# Side-chain changes in a minibinder against a YqcC family protein

The target, a YqcC family protein: MPERDYHSEIADRLLILEQHMRDAGLWSDTPPAPEAFRSTVPFFADRMHLGEWLQFVFIVRIRALIEADAPLPGPCAIHPIAEEWLKSMERQHDALLEVIGEIDALISHGAAQASPRH

The starting 91-residue minibinder: EKEFEKEVKKLLKEELKDPKKEYSEEVIEELAEIIKNAGEVPPPFNPRKNKKDLKKSVKFYVKLFKILEKYGLGKSFQEQLDEEIEKLKKR

Modelled complex:
Amino acid sequence: MPERDYHSEIADRLLILEQHMRDAGLWSDTPPAPEAFRSTVPFFADRMHLGEWLQFVFIVRIRALIEADAPLPGPCAIHPIAEEWLKSMERQHDALLEVIGEIDALISHGAAQASPRH
Amino acid sequence: EKEFEKEVKKLLKEELKDPKKEYSEEVIEELAEIIKNAGEVPPPFNPRKNKKDLKKSVKFYVKLFKILEKYGLGKSFQEQLDEEIEKLKKR
């Protein structure tokens, strides 16, 4: 059985993620200050909100790895953090959370196939 | 400032209580430092605005820490991303 093309499936979901973020007003024209990218806190949560991390860190880096046909890290668990972040804004973004969960699963399953220890 | 930090650590100790695990003072200090500095960045809550926001901030950062712990991420996902990107740049 040929291995699934997780890179293509993930790339498709990154486009959907971007569209949902734009529709929700969560896509920014201005990146965070350069110092924010030096945070040692997961998701840079002390220096930027999750939407900024998704836009300027996650999507950028995952696309770069996919374009280079490089392995993706895993496991990936963005959905629980995104759920908490959206609750803090008192917004319901079911479609956004759904695509984040799909990306979590795709990255985690793809990483497990390439390296079973993940 | 000293009073704020004491209240933060008190709330962290309460929120981190877990009958299955003891968290070190180093974990408490790291989380307290994050919360102390987060009030100048727009996180989901401003811990310096009022006690309600402080409690929400403590709960949020403890939950983040526990999610990372639960999924066995001794190294954050973004640190792993950085490592893969650096490998790519060397090619």
């Amino acid at each position: 059985m040929p291995e699934r093309d997780y890179h293509s499936e993930i790339a498709d979901r990154l486009l959907i993620l971007e569209q949902h973020m734009r529709d929700a007003g969560l896509w920014s024209d201005t990146p965070p200050a350069p110092e924010a990218f030096r945070s040692t806190v997961p998701f840079f949560a002390d220096r930027m909100h999750l939407g900024e991390w998704l836009q300027f860190v996650f999507i950028v880096r995952i696309r770069a790895l996919i374009e280079a046909d490089a392995p993706l890290p895993g496991p990936c668990a963005i959905h629980p953090i995104a759920e908490e972040w959206l609750k803090s804004m008192e917004r319901q973004h079911d479609a956004l959370l759904e695509v984040i969960g799909e990306i979590d699963a795709l990255i985690s399953h793809g990483a497990a196939q390439a390296s079973p220890r993940h | 400032e000293k009073e704020f930090e004491k209240e933060v650590k008190k709330l962290l100790k309460e929120e981190l209580k877990d009958p299955k695990k003891e968290y070190s003072e180093e974990v408490i200090e790291e989380l307290a430092e994050i919360i102390k500095n987060a009030g100048e960045v727009p996180p989901p809550f401003n811990p310096r605005k009022n006690k309600k926001d402080l409690k929400k901030s403590v709960k949020f950062y403890v939950k983040l820490f526990k999610i990372l712990e639960k999924y066995g991420l001794g190294k954050s996902f973004q640190e792993q991303l950085d490592e893969e990107i650096e490998k790519l740049k060397k090619r």

All structures and binding effects here are model predictions, not experimental findings.

The binder's third helix lies against target P80, I81 and E84, and its fourth against target F58, R61, L65 and P73. Both also touch the target loop running from V41 to R47. Each candidate modifies the current lead, initially the starting design. Residues belong to the binder unless marked as the target's.

## L64I + E84L

L64 in helix 3 touches target F43 and I81; E84 in helix 4 touches target L65. Is this pair worth prioritizing?

Result: Not particularly; predicted binding is about the same. L84 adds target P71, L72 and P73, while I64 trades target F43 for target E84. Gains and losses may cancel.

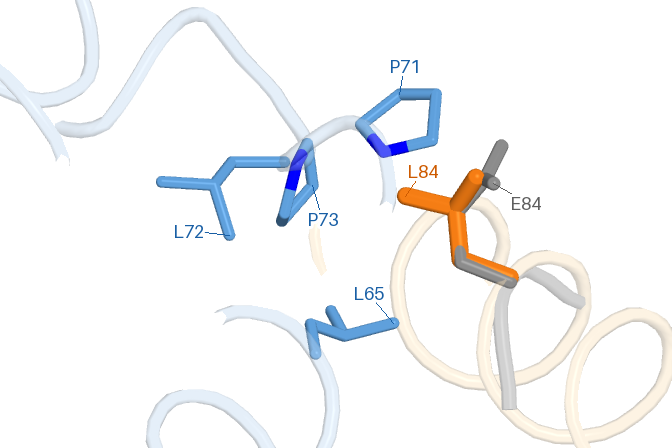
E84L beside target L65, P71, L72 and P73, with the old side chain gray, the new one orange and target residues blue. Throughout, dashed lines are the polar contacts of just the one model drawn; the discussion ignores those that don't recur across predictions.

## I34L

I34 in helix 2 rests against target V41. True or false: I34L weakens binding?

Result: False; predicted binding barely shifts. Leucine keeps that contact and reaches target D46, so either hydrophobic shape seems to fit.

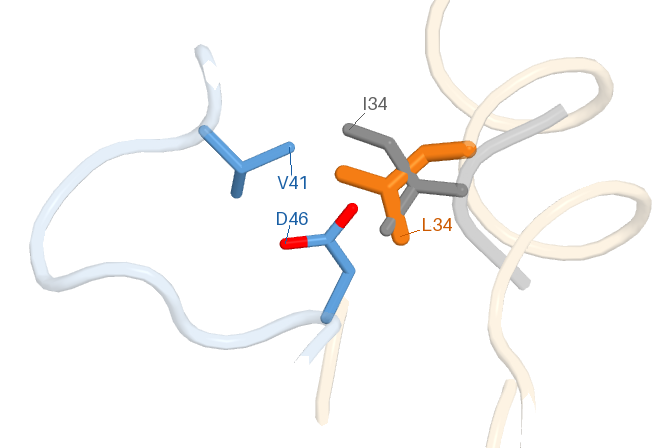
I34L with target V41 and D46.

## A38D + F77H

A38 in helix 2 grazes target D46, while F77 in helix 4 nestles against target F58, P73 and C76. Does this candidate gain or lose affinity?

Result: It loses predicted affinity, and no reliable bound arrangement emerges. Aspartate may repel target D46, and polar histidine may suit the greasy patch poorly; either could be responsible.

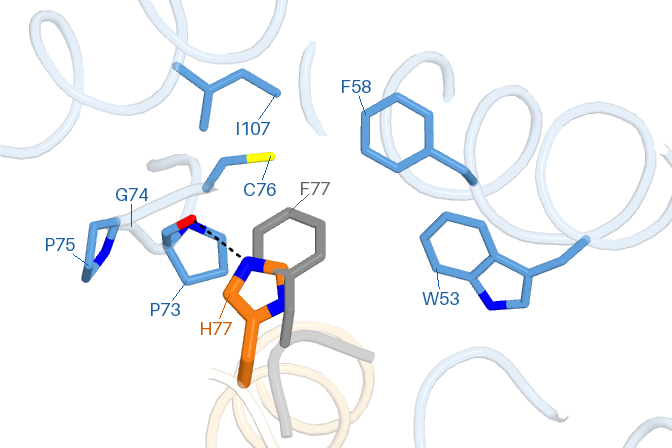
F77H among target W53, F58, P73 and C76.

## Y71F + S76A

Y71 in helix 3 touches target A77; S76 in helix 4 has no lasting target contact. Do these changes affect binding?

Result: They don't appear to in the model. F71 shifts to target P80, suggesting that the tyrosine hydroxyl is dispensable.

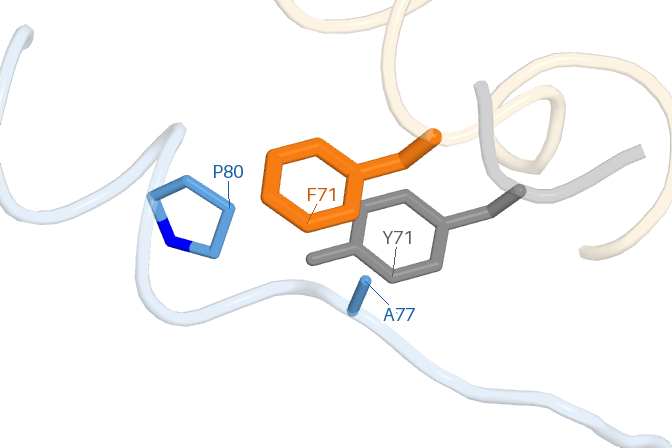
Y71F with target A77 and P80.

## P42F + K75Y

Loop residue P42 only brushes target H49, and K75 in helix 4 has no consistent target partner. Should this candidate take priority?

Result: Yes; predicted binding rises, and it becomes the current lead. F42 contacts target A45, H49, L50 and W85, and its backbone hydrogen-bonds to that tryptophan. Y75 finds no steady partner. The ring at 42 probably fills space that proline left open, though neither change is tested alone.

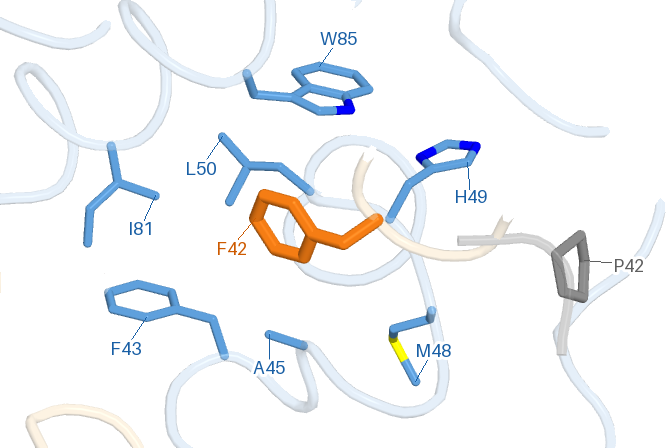
P42F near target A45, H49, L50 and W85, with the old binder overlaid on the new pose.

## F42D + Q78E

F42 occupies that patch around target W85, and Q78 in helix 4 lies against target F44. True or false: this pair makes a weaker binder?

Result: True; modelled binding weakens. D42 hydrogen-bonds to target W85 and the target L50 backbone, and E78 to target W53 and the target F43 backbone. These bonds may not repay the cost of pulling charged groups out of water.

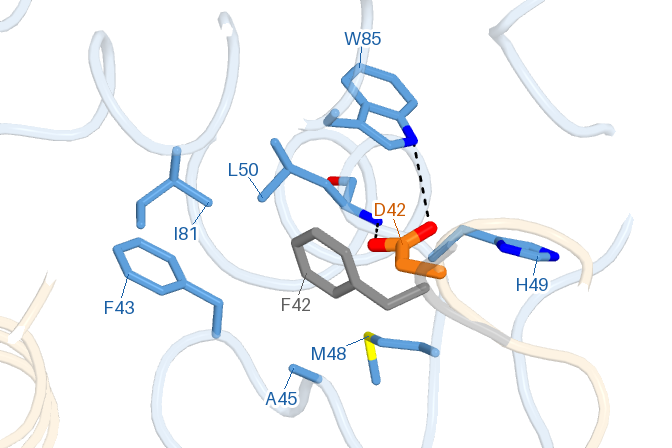
F42D with target A45, H49, L50 and W85.

## I85Y

I85 in helix 4 meets target R61 and L65. Does tyrosine raise or lower affinity?

Result: Neither; computed affinity is essentially unchanged. Y85 keeps target R61 and exchanges target L65 for target A64, apparently an even trade.

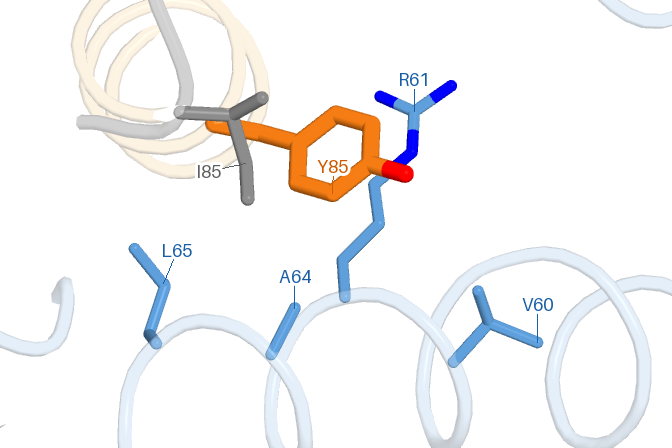
I85Y beside target R61, A64 and L65.

## P44R + Y61F

Loop residue P44 touches target S88 and M89. Y61 in helix 3 hydrogen-bonds to the backbone of target A45. Does changing both affect binding?

Result: It seems to: predicted binding weakens sharply. R44 bonds to the target S88 backbone, but F61 lacks the hydroxyl for its old bond, and F42 loses target L50 and W85. The missing bond, a loop loosened without proline, or both could explain this.

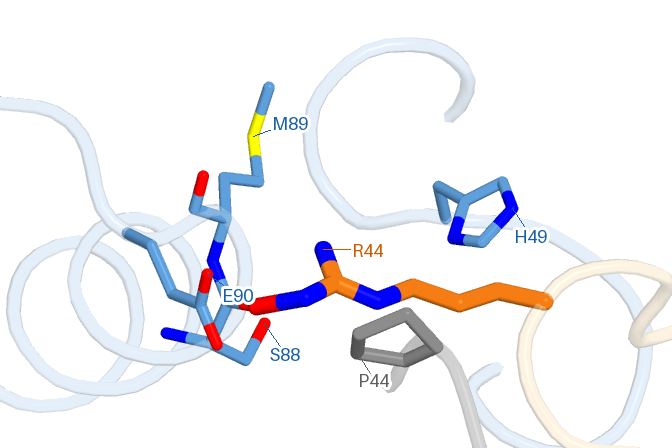
P44R with target H49, S88, M89 and E90.

## I67E

I67 in helix 3 sits against target P80, I81 and E84. Should I67E move up the queue?

Result: No; predicted binding falls steeply, leaving no dependable model of the complex. Glutamate likely fares badly against a hydrophobic surface with another acid next door.

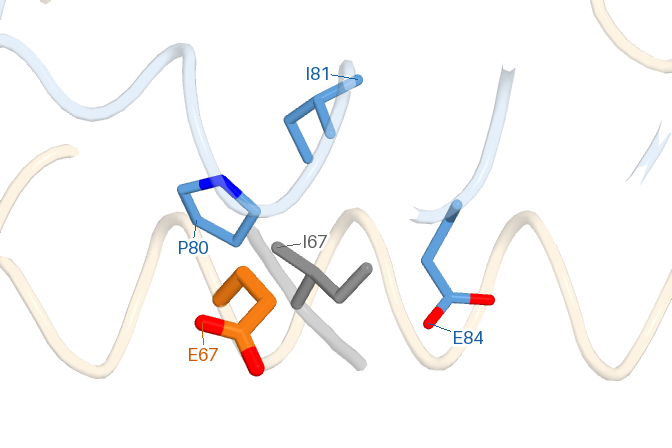
I67E beside target P80, I81 and E84.

## I67V + F77H

I67 covers that same patch, while F77 contacts target F58, P73 and C76. True or false: these changes weaken binding?

Result: True; predicted binding is far weaker, and the binder's placement is uncertain. Valine offers less hydrophobic bulk and histidine adds polarity. F77H now appears in two losing candidates, which is suggestive but does not isolate it.

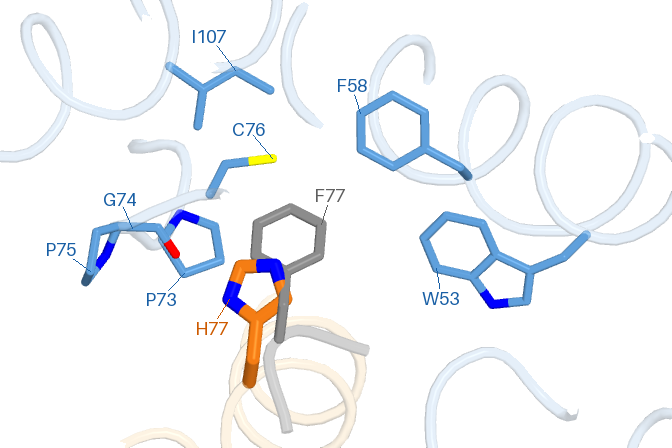
F77H with target W53, F58, P73 and C76.

## P44F + K63R

P44 rests on target S88 and M89; K63 in helix 3 forms a salt bridge with target E84. Is affinity gained or lost?

Result: Much of the predicted affinity is lost. R63 keeps the bridge and F44 keeps target M89, but F42 loses target L50 and its backbone bond to target W85. Both candidates replacing P44 disturb F42, hinting that rigid proline positions the loop.

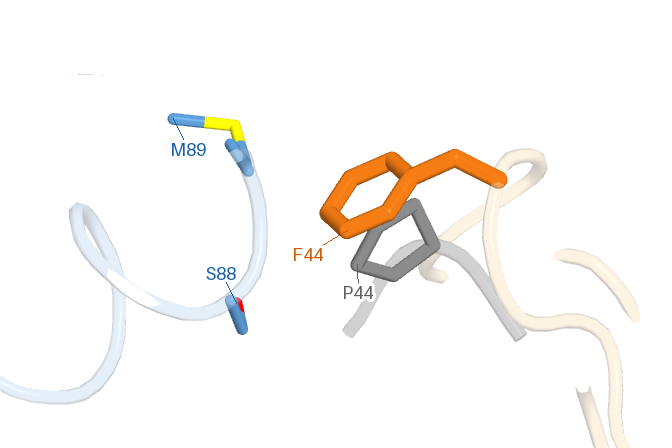
P44F with target S88 and M89.

## L64Y

In the current lead, L64 touches target I81. Does tyrosine here affect binding?

Result: It seems to: modelled binding improves, making this the current lead. Y64 retains target I81, adds target A45 and hydrogen-bonds to the backbone of target P42. Binder V41 also gains a backbone bond with target H49. Tyrosine plausibly helps by combining packing with a hydroxyl that reaches the target loop.

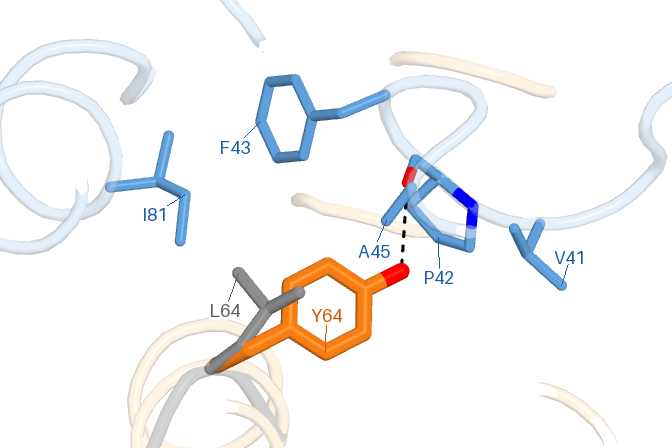
L64Y among target P42, F43, A45 and I81.

## I67P

I67 still faces target P80, I81 and E84 from helix 3. Does proline deserve priority?

Result: No; expected binding drops greatly, and the binder cannot be placed with confidence. Proline lacks the backbone hydrogen that helices rely on, so it probably distorts this one.

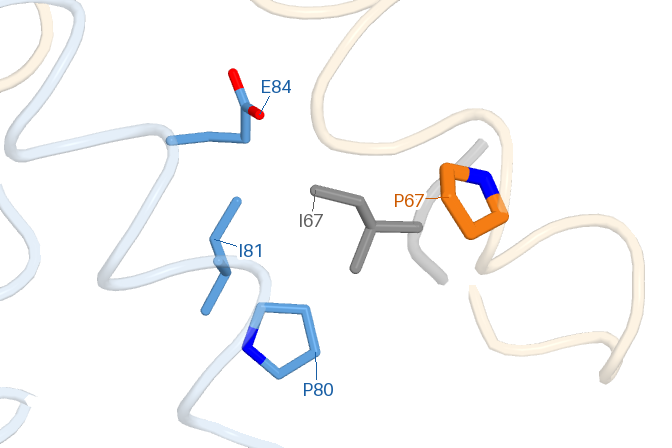
I67P overlaid on the earlier design's pose, with target P80, I81 and E84.

## K63E

K63 pairs with the oppositely charged target E84. True or false: reversing its charge weakens binding?

Result: False; computed binding hardly moves. E63 lies against target E84 despite their like charges. The salt bridge apparently contributes little, perhaps because water screens it.

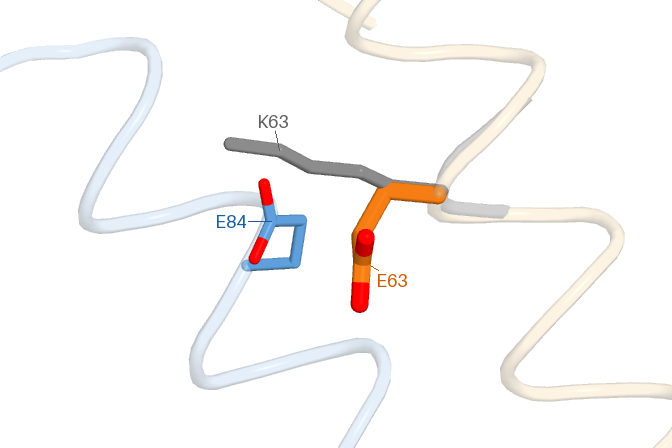
K63E beside target E84.

## Y64M + L73M

Y64 bonds to the target P42 backbone and touches target A45 and I81; L73 in helix 4 touches target P75. Do two methionines gain or lose affinity?

Result: They lose predicted affinity. M73 spreads over target F43, C76, A77 and I78. M64 keeps the packing but not the hydrogen bond, and the bond from V41 to target H49 also disappears. Those bonds may matter more than the added contact.

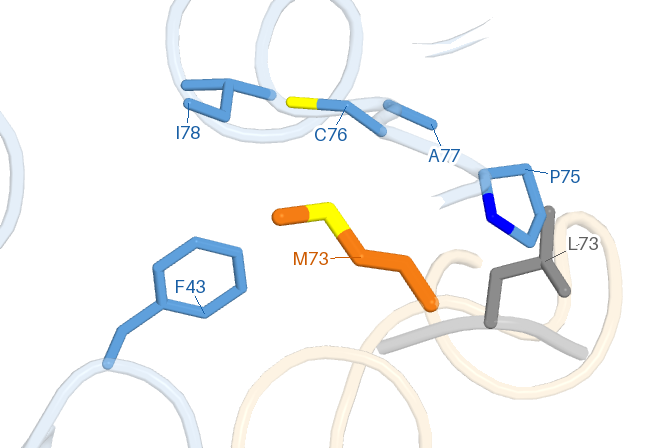
L73M with target F43, P75, C76, A77 and I78.

## R91K

R91, at the binder's C terminus, hydrogen-bonds to the backbone of target A68. Does lysine make a difference?

Result: It doesn't appear to; predicted binding holds. K91 makes no persistent contact, suggesting that this terminal bond is worth little.

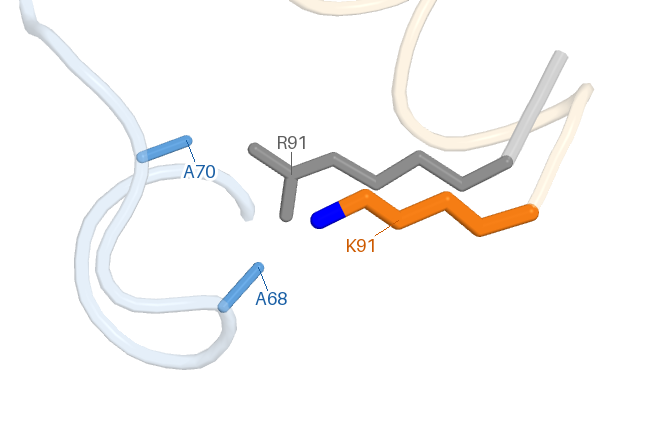
R91K near target A68 and A70.

## L81F + L88R

In helix 4, L81 touches target R61 and P73, and L88 touches target A64, L65 and A68. Is there reason to prioritize this pair?

Result: None in particular; expected binding is similar. F81 meets target R61 and L65, while R88 meets target A68 and A70. This stretch seems to tolerate rearranged packing.

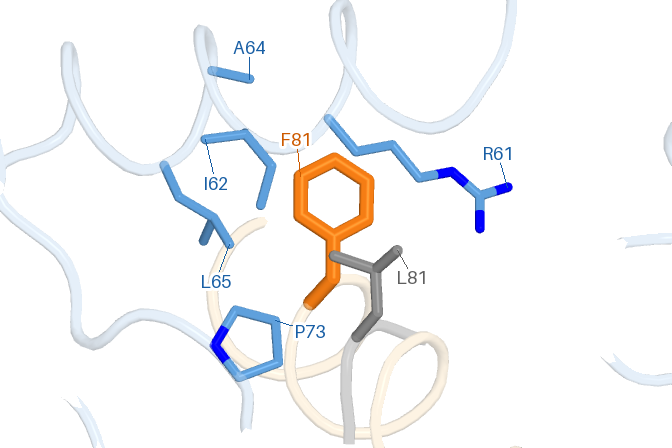
L81F among target R61, L65 and P73.

## V8L + Q80K

V8 in helix 1 has no stable target contact. Q80 in helix 4 touches target P73 and bonds to the target G74 backbone. True or false: this candidate binds more weakly?

Result: False; it is predicted to bind more strongly and becomes the current lead. K80 keeps the same interactions and L8 stays off the interface, so the contacts do not explain the gain.

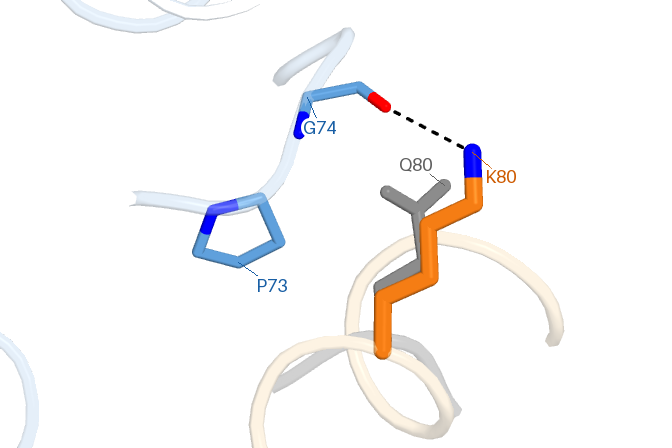
Q80K with target P73 and G74.

## What this target wants from a binder

The best design carries V8L + P42F + L64Y + K75Y + Q80K and is predicted to bind far better than the start.

Its sequence: EKEFEKELKKLLKEELKDPKKEYSEEVIEELAEIIKNAGEVFPPFNPRKNKKDLKKSVKFYVKYFKILEKYGLGYSFQEKLDEEIEKLKKR

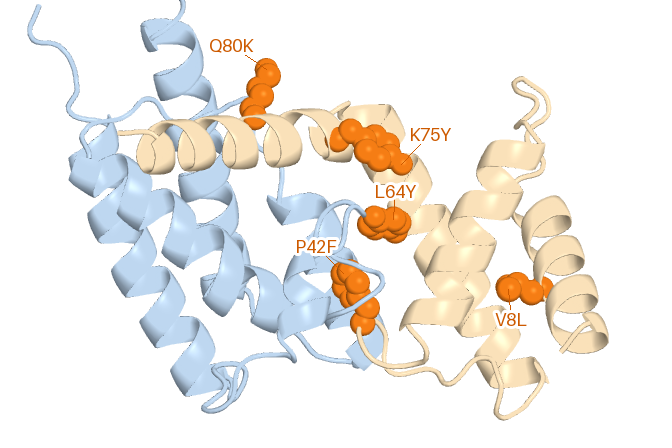
The final complex, with the target pale blue, the binder pale orange and changed side chains as orange spheres.

The predictions favor hydrophobic packing backed by hydrogen bonds to the target's backbone. In the binder's loop, that means phenylalanine at 42, against target L50 and W85, and proline at 44. Helix 3 does best with isoleucine at 67, over target P80 and I81, and tyrosines at 61 and 64, bonding to target A45 and P42. Helix 4 favors phenylalanine at 77, beside target F58. Of these positions, only 64 and 67 are tested by single changes. L8, Y75 and K80 are worth retaining, though their separate contributions are unknown.

Positions 34, 63, 85 and 91 tolerate the substitutions tried. The predictions argue against glutamate or proline at 67 and, less certainly, against acids at 38, 42 or 78, histidine at 77, replacing P44, or removing the hydroxyls at 61 and 64.